Target, cotton (Gossypium) protein PHLOEM PROTEIN 2-LIKE A9-like, possibly a single domain of it: MAKPIGSSTSSKNEKECAELVQVSWLEVTGVTPKLHASTYQITFQLSLEKGASGWTGAPVFLMAKVGKKGKYKWKKLEVEKLTRDPTDFPSVRDPFGVEIGNDQPDKRLYFGLYEVWSGRWKQGLKVYKATVKQIKK

Starting binder, a nanobody (VHH): QVQLVESGGGLVQAGGSLRLSCAASGIIVNINVMGWYRQAPGKERELVAGIFGGSDLTYYADSVKGRFTISRDNAKNTVYLQMNSLKPEDTAVYYCAAIRLGPNRGKYWGQGTQVTVSS

The predicted pose of the binder on its target:
């Protein structure tokens, strides 16, 4: 069951949440409430702890769709650029945006962070929160 | 269940081309991703190319970028890998994979097709 992530237009909806991940199948997902037609940016706040392993060469994707039957858009995340400090990814200089049109019947965003390809054991990724931010009215 | 049947492998000289096909059948609802992996003797299976959902968003490993092209025919539930400018290091068993995301997640494999590139 996808858990709701706040559709807050304020990026101030922060909770202290750290999640140490040791997995071969990474799939961290969320679904927003119904949103207004607009353009939205999606970020995950992440860090790599000292001693993290398995992420080099693993294709990690941020993926999202509008509505349950929508088509996914995606962006590959460069995990090696993460530091120990919690950081929003992707950066504001290279954002990941999804547009919800007026005519779409299901105005919920289904999104997630995925590494479901390599089958390698991976460890040391911390996932703090996801943020969905409206960028146009 | 999902069944994947690969075809198109064989022996080819370096510089040549092959086209692999992978036909999917069975319960293919919510198969969001399909792709090609390869495994050379003594090496781990590696992702070569992937194609996402009902879009033409694709991914390629650096070692094949510019030489290989993945495509999908949704009417036939078939994915293709066009392999051009083949090198001996491309020699491997090539596996088709299908990936279902979400609550009924799973990864499904074909039996593999051998590609041998002679120098």
């Amino acid at each position: 069951m996808a858990k709701p992530i706040g559709s807050s237009t304020s990026s101030k909806n922060e909770k202290e949440c750290a999640e140490l991940v040791q997995v071969s199948w990474l799939e961290v997902t969320g679904v927003t409430p119904k949103l207004h037609a607009s353009t939205y940016q999606i970020t995950f706040q992440l860090s790599l702890e000292k001693g993290a392993s398995g992420w080099t060469g693993a294709p990690v994707f941020l993926m999202a769709k509008v509505g349950k039957k929508g088509k996914y858009k995606w962006k590959k995340l460069e995990v090696e650029k993460l530091t120990r400090d919690p950081t929003d990814f992707p950066s504001v200089r290279d954002p990941f945006g999804v547009e919800i049109g007026n005519d779409q019947p299901d105005k919920r965003l289904y999104f997630g962070l995925y590494e479901v390809w390599s089958g390698r054991w991976k460890q040391g990724l911390k996932v703090y929160k996801a943020t969905v931010k409206q960028i146009k009215k | 269940q999902v069944q994947l049947v690969e075809s198109g492998g064989g022996l080819v000289q370096a510089g040549g081309s092959l086209r692999l096909s992978c036909a999917a059948s069975g319960i293919i609802v919510n198969i969001n991703v399909m792709g090609w992996y390869r495994q050379a003797p003594g090496k781990e299976r590696e992702l070569v190319a992937g194609i996402f959902g009902g879009s033409d968003l694709t991914y390629y490993a650096d070692s094949v970028k510019g030489r290989f092209t993945i495509s999908r025919d949704n009417a036939k539930n078939t994915v293709y890998l066009q392999m051009n400018s083949l090198k001996p290091e491309d020699t491997a068993v090539y596996y088709c994979a299908a990936i279902r995301l979400g609550p009924n997640r799973g990864k499904y494999w074909g039996q593999g097709t051998q590609v041998t590139v002679s120098s």

Residues are numbered sequentially along each chain, without an antibody numbering scheme. The site combines strand residues of the target, including E27, F61, M63, W74 and Y114, with loop residues such as W25, P59, K71, Y72, V116 and W117. The binder meets it with all three CDRs and framework residues Y37 and L47. Every structure and outcome here is a computed prediction, and none is a laboratory measurement.

## Design 1

In our computational screen, F52V+R105L is predicted to weaken binding relative to the starting binder. F52 in CDR2 lies against the target's F61, M63, W74 and W117, while R105 in CDR3 rests on W25 and forms a salt bridge with E27. Valine shrinks the first side chain and leucine removes the charge of the second. The variant cannot be placed reliably on the target, so its contacts are unknown.

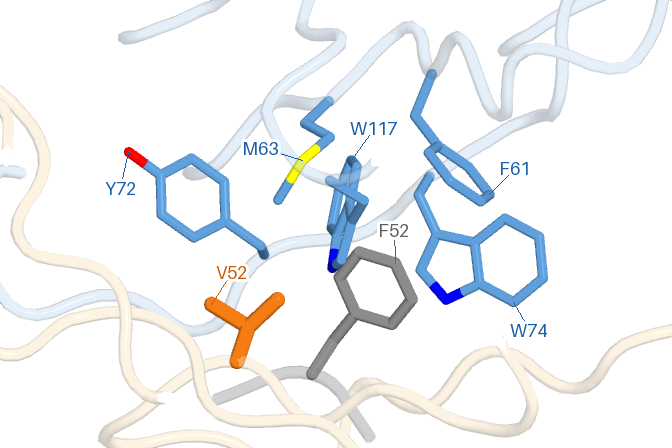
F52V near target F61, M63, Y72, W74 and W117, with the old side chain gray, the new one orange and target residues blue. Here and below, any dashes link polar atoms that lie close in one sampled model; the description keeps to bonds found in a majority of the models.

## Design 2

R100W+R105W gives a large predicted affinity loss. In CDR3, R100 only grazes the target's W25, while R105 pairs with E27. Bulky indoles replace both positive side chains, and again no dependable binding geometry emerges. Lost charge and crowding are both plausible causes.

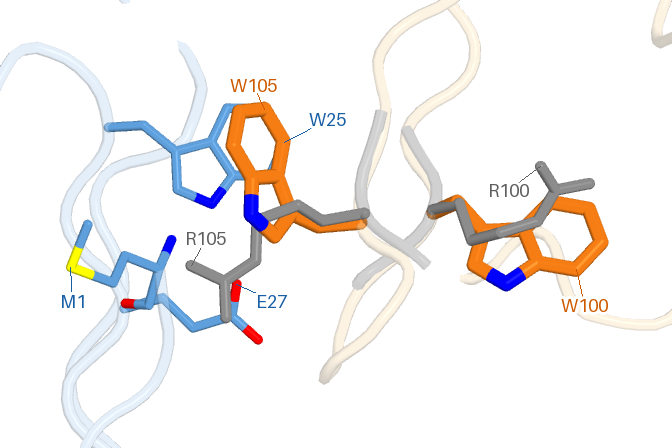
R100W+R105W near target M1, W25 and E27.

## Design 3

V33T leaves the binder's modelled hold on the target about as it was. Threonine resembles valine in shape and keeps this CDR1 position against the target's W117. Binder L57 loses touch with target K73, and the R105 salt bridge disappears, suggesting that neither is essential. The starting binder remains the running best.

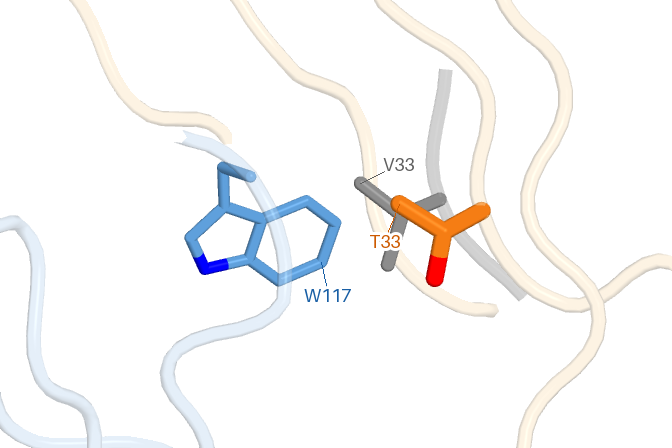
V33T beside target W117.

## Design 4

If G54N is introduced, binding is predicted to improve greatly. The CDR2 glycine offers only a backbone hydrogen bond to the target's K71. Asparagine hydrogen-bonds to the backbone of G70, while its own backbone pairs with that of Y72.

Binder F52 and S55 now settle against Y72, and the backbone of M34 bonds to W117, although F52 leaves F61 and W74, and L57 leaves K73. The amide probably anchors CDR2 along the target loop. G54N is carried forward into the running best.

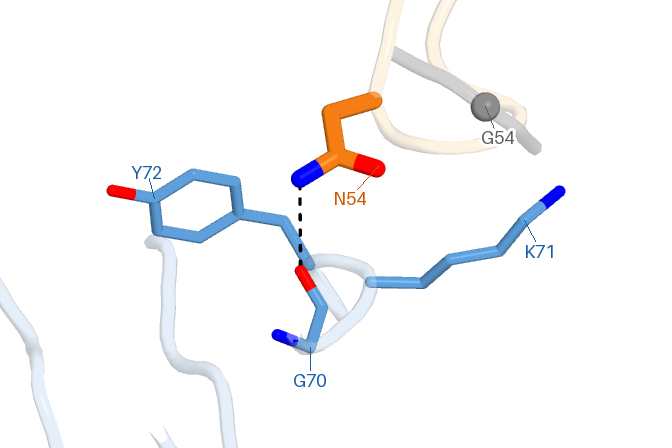
G54N beside target G70, K71 and Y72.

## Design 5

N104D+G106E is predicted to leave binding essentially unchanged. Position 104 makes no lasting target contact as either residue, and position 106 only brushes W25 before and after. These CDR3 positions seem peripheral enough to tolerate acids. Neither substitution is kept.

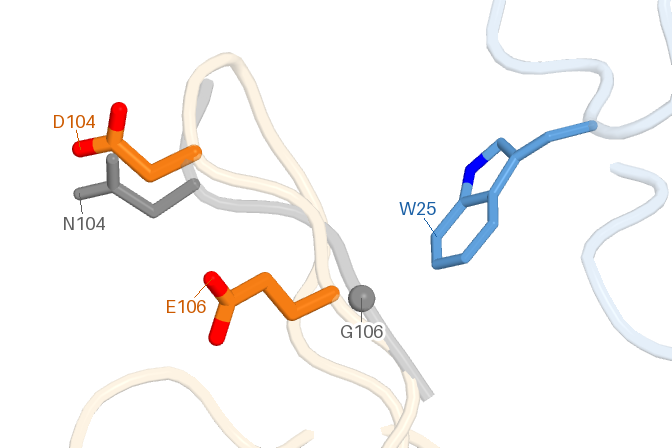
N104D+G106E near target W25.

## Design 6

D56N brings a large drop in predicted affinity. In the running best, this CDR2 aspartate hydrogen-bonds to the target's W74, whereas asparagine finds no stable partner. The binder also loses the bond from M34 to W117 and the contacts of F52 and N54 with Y72. The two side chains are nearly the same size, so the carboxylate, a stronger hydrogen-bond acceptor, probably helps seat the loop.

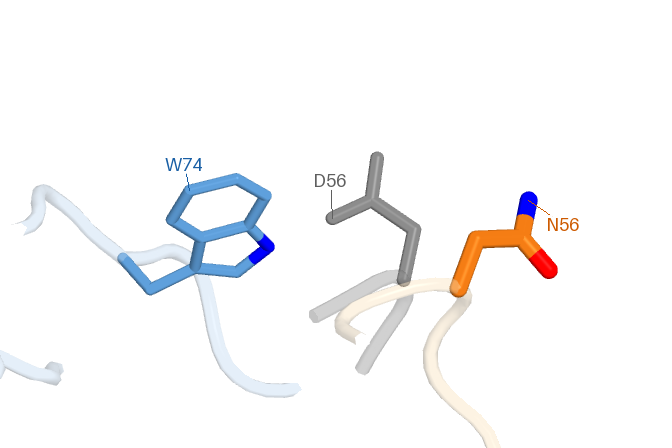
D56N beside target W74.

## Design 7

S55W+K107Y leaves the predicted hold much looser than in the running best. S55 in CDR2 sits against the target's Y72, but tryptophan barely reaches K71 and Y72. In CDR3, K107 bonds to the W117 backbone; tyrosine keeps that bond and adds one to V116, plus packing on W25, V116 and W117.

The R105 salt bridge returns, yet binder N54 loses its bonds to G70 and Y72, and M34 its bond to W117. Disturbing CDR2 may outweigh the added CDR3 contacts, though the substitutions are not tested separately.

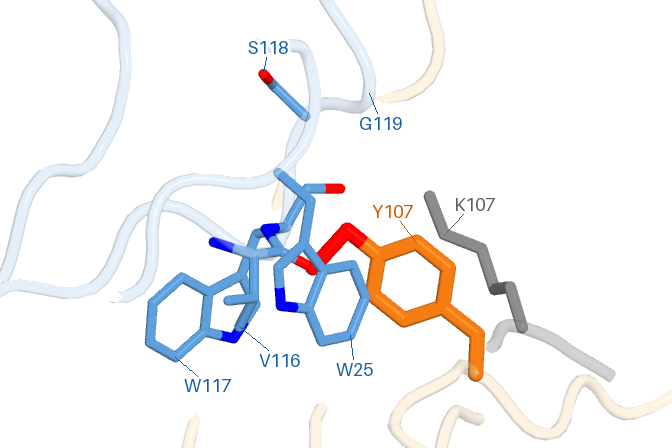
K107Y near target W25, V116, W117, S118 and G119.

## Design 8

With V29I+I51W, binding is expected to improve. Position 29 in CDR1 has no persistent target contact either way, and position 51 in CDR2 only skims W117 as either residue. The visible gain is binder K107 packing on the target's W25. These contacts do not explain the result well; the larger side chains might support the loops from within. Both substitutions join the running best.

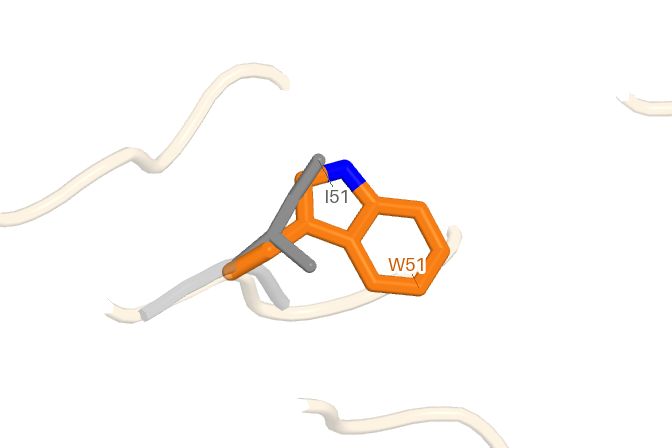
I51W, with no target residue close enough to be drawn.

## Design 9

The screen predicts much weaker binding for G35A+L57G. L57 in CDR2 covers the target's F61, M63 and W74, and glycine retains only a faint touch on W74. In CDR1, alanine loses the marginal contact of G35 with W117.

Binder F52 shifts toward F61 and W74, giving up Y72 and Y114, and the M34 bond to W117 goes. Stripping leucine from a hydrophobic patch is a likely cost, but alanine may contribute.

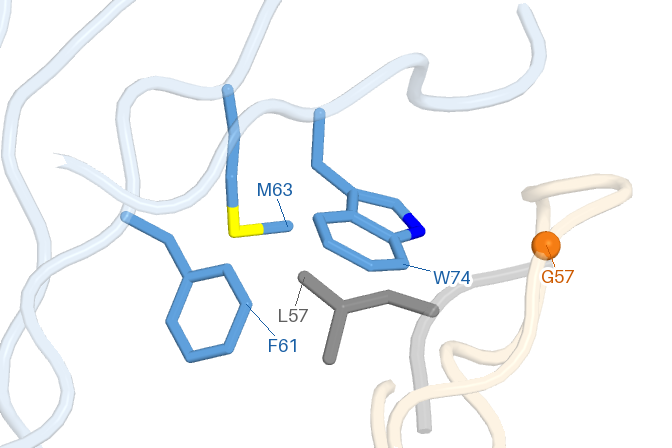
L57G near target F61, M63 and W74.

## Design 10

V33W+L101N produces a large loss of predicted affinity. Tryptophan at 33 still lies on the target's W117, gaining no new partner. L101 in CDR3 packs against E27, Y114 and V116, whereas the polar asparagine holds none of them. Binder F52 also leaves Y72 and Y114, and M34 loses its bond to W117. Lost hydrophobic packing, crowding at 33, or both could be responsible.

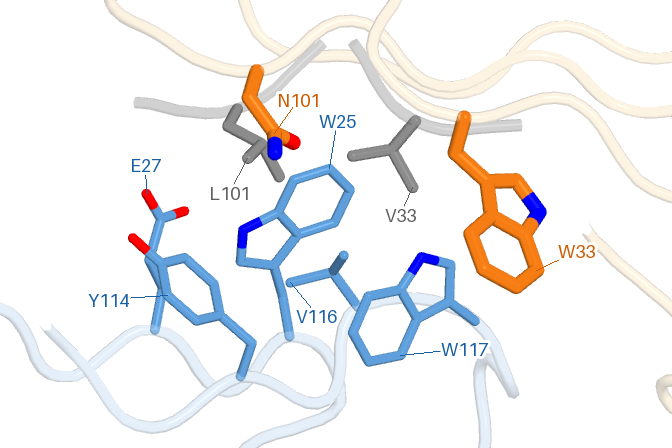
V33W+L101N near target W25, E27, Y114, V116 and W117.

## Design 11

F52L+G53F loosens the modelled hold considerably. F52 spans the target's M63, Y72, Y114 and W117, but leucine reaches only M63 and Y72. Next door in CDR2, phenylalanine at 53 merely grazes Y72, as glycine does. Binder M34, L57 and L101 lose contacts with W117, M63 and E27, respectively. The pair seems to remove a ring where it is used and add one where it is not.

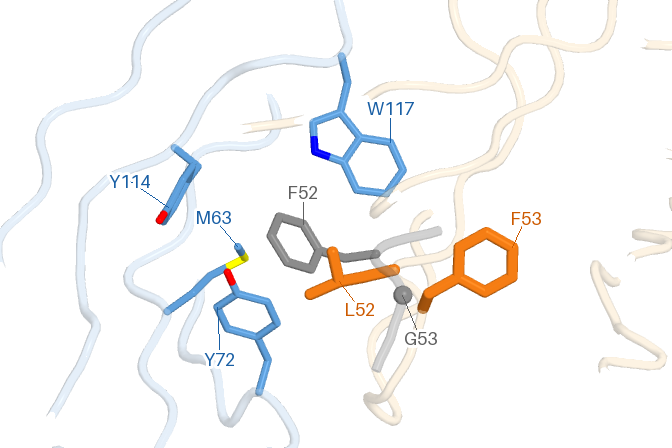
F52L+G53F near target M63, Y72, Y114 and W117.

## Design 12

If I28T+K107R is introduced, binding is predicted to improve. Position 28 in CDR1 stays out of steady contact. K107 packs on the target's W25 and W117 and bonds to the W117 backbone; arginine gives up the packing but bonds to the backbones of both V116 and W117. Binder V33 gains V116, while L47 leaves P59.

A guanidinium group suits neighboring carbonyls, which may explain the gain, though a role for T28 cannot be excluded. Both substitutions enter the running best.

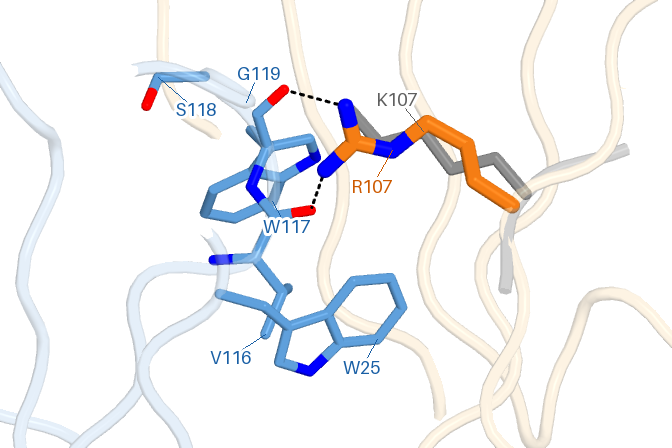
K107R near target W25, V116, W117, S118 and G119.

## Design 13

D56E+L101K is predicted to weaken binding. The longer glutamate trades the hydrogen bond to the target's W74 for packing and a salt bridge with K71. Lysine at 101 keeps Y114 but loses E27 and V116, forming no salt bridge despite the nearby acid. The new ion pair apparently does not repay what the two positions give up.

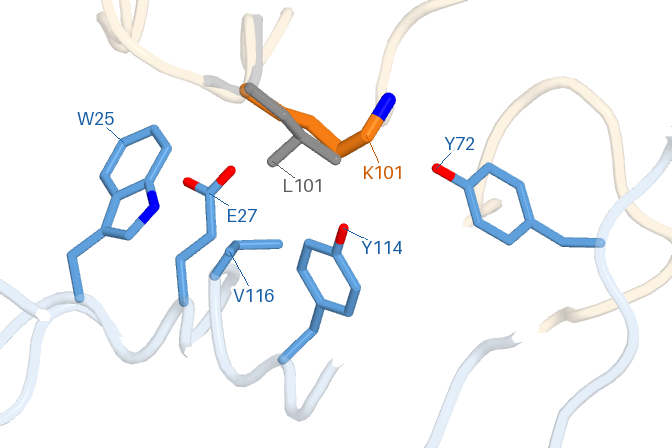
L101K near target W25, E27, Y72, Y114 and V116.

## Design 14

N54D+Y59G shows a large predicted affinity loss. Aspartate keeps the backbone pairing with the target's Y72 but loses the G70 bond and packing on K71. Unlike asparagine, its side chain cannot donate a hydrogen bond to a carbonyl. Also in CDR2, glycine removes the packing of Y59 on P59 and its bond to the target's G57 backbone. Either loss could matter.

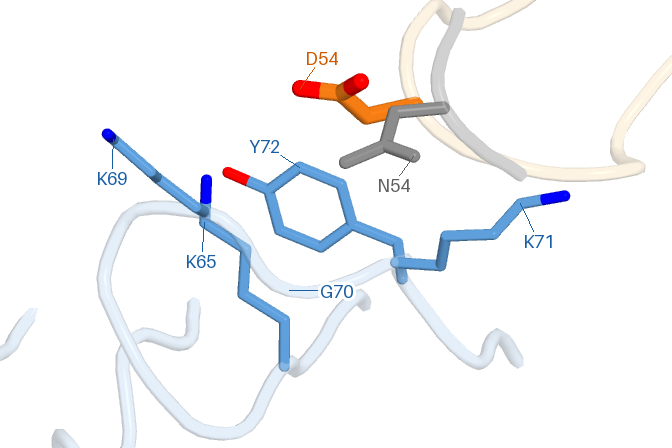
N54D near target K65, K69, G70, K71 and Y72.

## Design 15

F52Y+Y59F leaves the computed hold far looser than in the running best. Tyrosine at 52 gains the target's F61 and a hydrogen bond to W117, but leaves Y72. Phenylalanine at 59 packs on P59, F61 and W117 but lacks the hydroxyl to bond with G57. Binder V33 loses V116, and M34 its bond to W117. Moving a hydroxyl between these rings appears to upset the fit despite the new contacts.

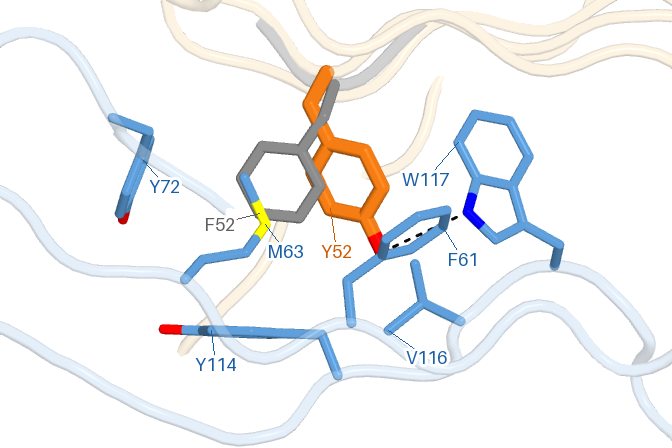
F52Y near target F61, M63, Y72, Y114, V116 and W117.

## Design 16

With G102S, binding is expected to stay about the same. This CDR3 position keeps its backbone hydrogen bond to the target's E27, and serine adds another through its side chain. The new bond may only offset the cost of displacing water. The substitution is not kept.

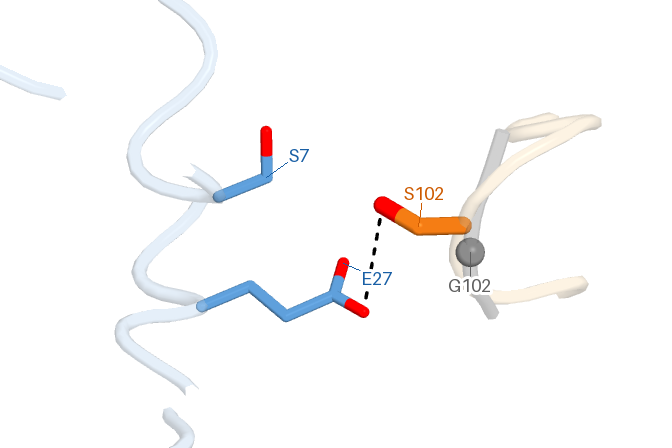
G102S near target S7 and E27.

## Design 17

In the screen, F52M+R107Y is predicted to weaken binding sharply. Methionine keeps the target's M63, Y114 and W117 but misses Y72. Tyrosine at 107 packs on W25 and retains the V116 backbone bond, while losing the one to W117. Binder L57 gains W117 and I99 loses V116. A flexible chain may be a poor stand-in for the ring at 52, but the change at 107 could be equally responsible.

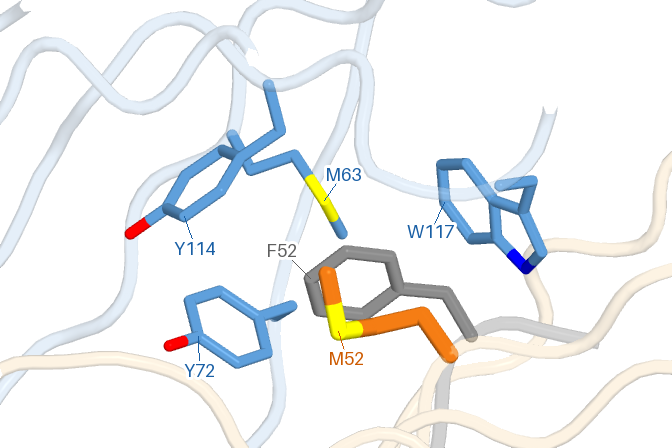
F52M near target M63, Y72, Y114 and W117.

## The overall best

Design 12 is the overall best, carrying I28T+V29I+I51W+G54N+K107R. Its interface is modelled with confidence, and its predicted binding is far stronger than that of the starting binder.

Final sequence: QVQLVESGGGLVQAGGSLRLSCAASGITININVMGWYRQAPGKERELVAGWFGNSDLTYYADSVKGRFTISRDNAKNTVYLQMNSLKPEDTAVYYCAAIRLGPNRGRYWGQGTQVTVSS

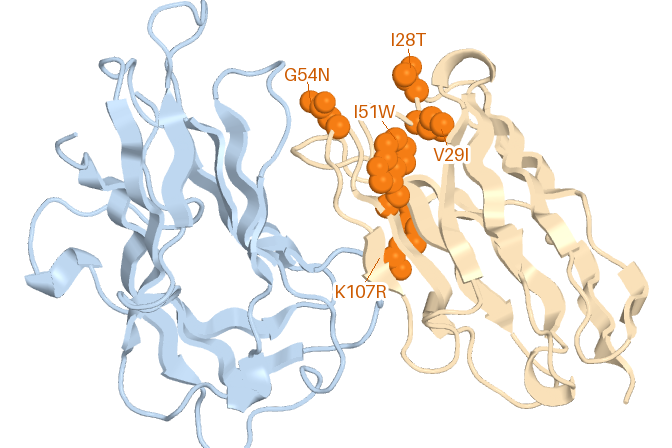
The whole final complex, with the target pale blue, the binder pale orange and side chains that differ from the start as orange spheres.

## What the target wants

The predictions favor a binder that surrounds the target's W117, here with V33, Y37, L47, F52, I99 and the backbone of M34. The clearest preferences lie in CDR2, where single substitutions support asparagine at 54, bonding to the target's G70 backbone, and aspartate at 56, bonding to W74.

Paired substitutions suggest, less directly, keeping phenylalanine at 52 among M63, Y72, Y114 and W117, and leucine at 57 over F61, M63 and W74. They also favor tyrosine at 59 for G57 and P59, leucine at 101 against Y114 and V116, and arginine at 107 for the V116 and W117 backbone. I29 and W51 help as a pair for unclear reasons, while T33, S102 and D104 with E106 are tolerated without predicted benefit.

The models argue against neutralizing D56 and, with the same caution about pairs, against replacing F52 or R105, putting large aromatics at 33, 53 or 55, reducing 57 or 59 to glycine, or making 101 polar. Extra contacts alone do not promise better predicted binding, especially when CDR2 slips from Y72 or M34 loses its bond to W117.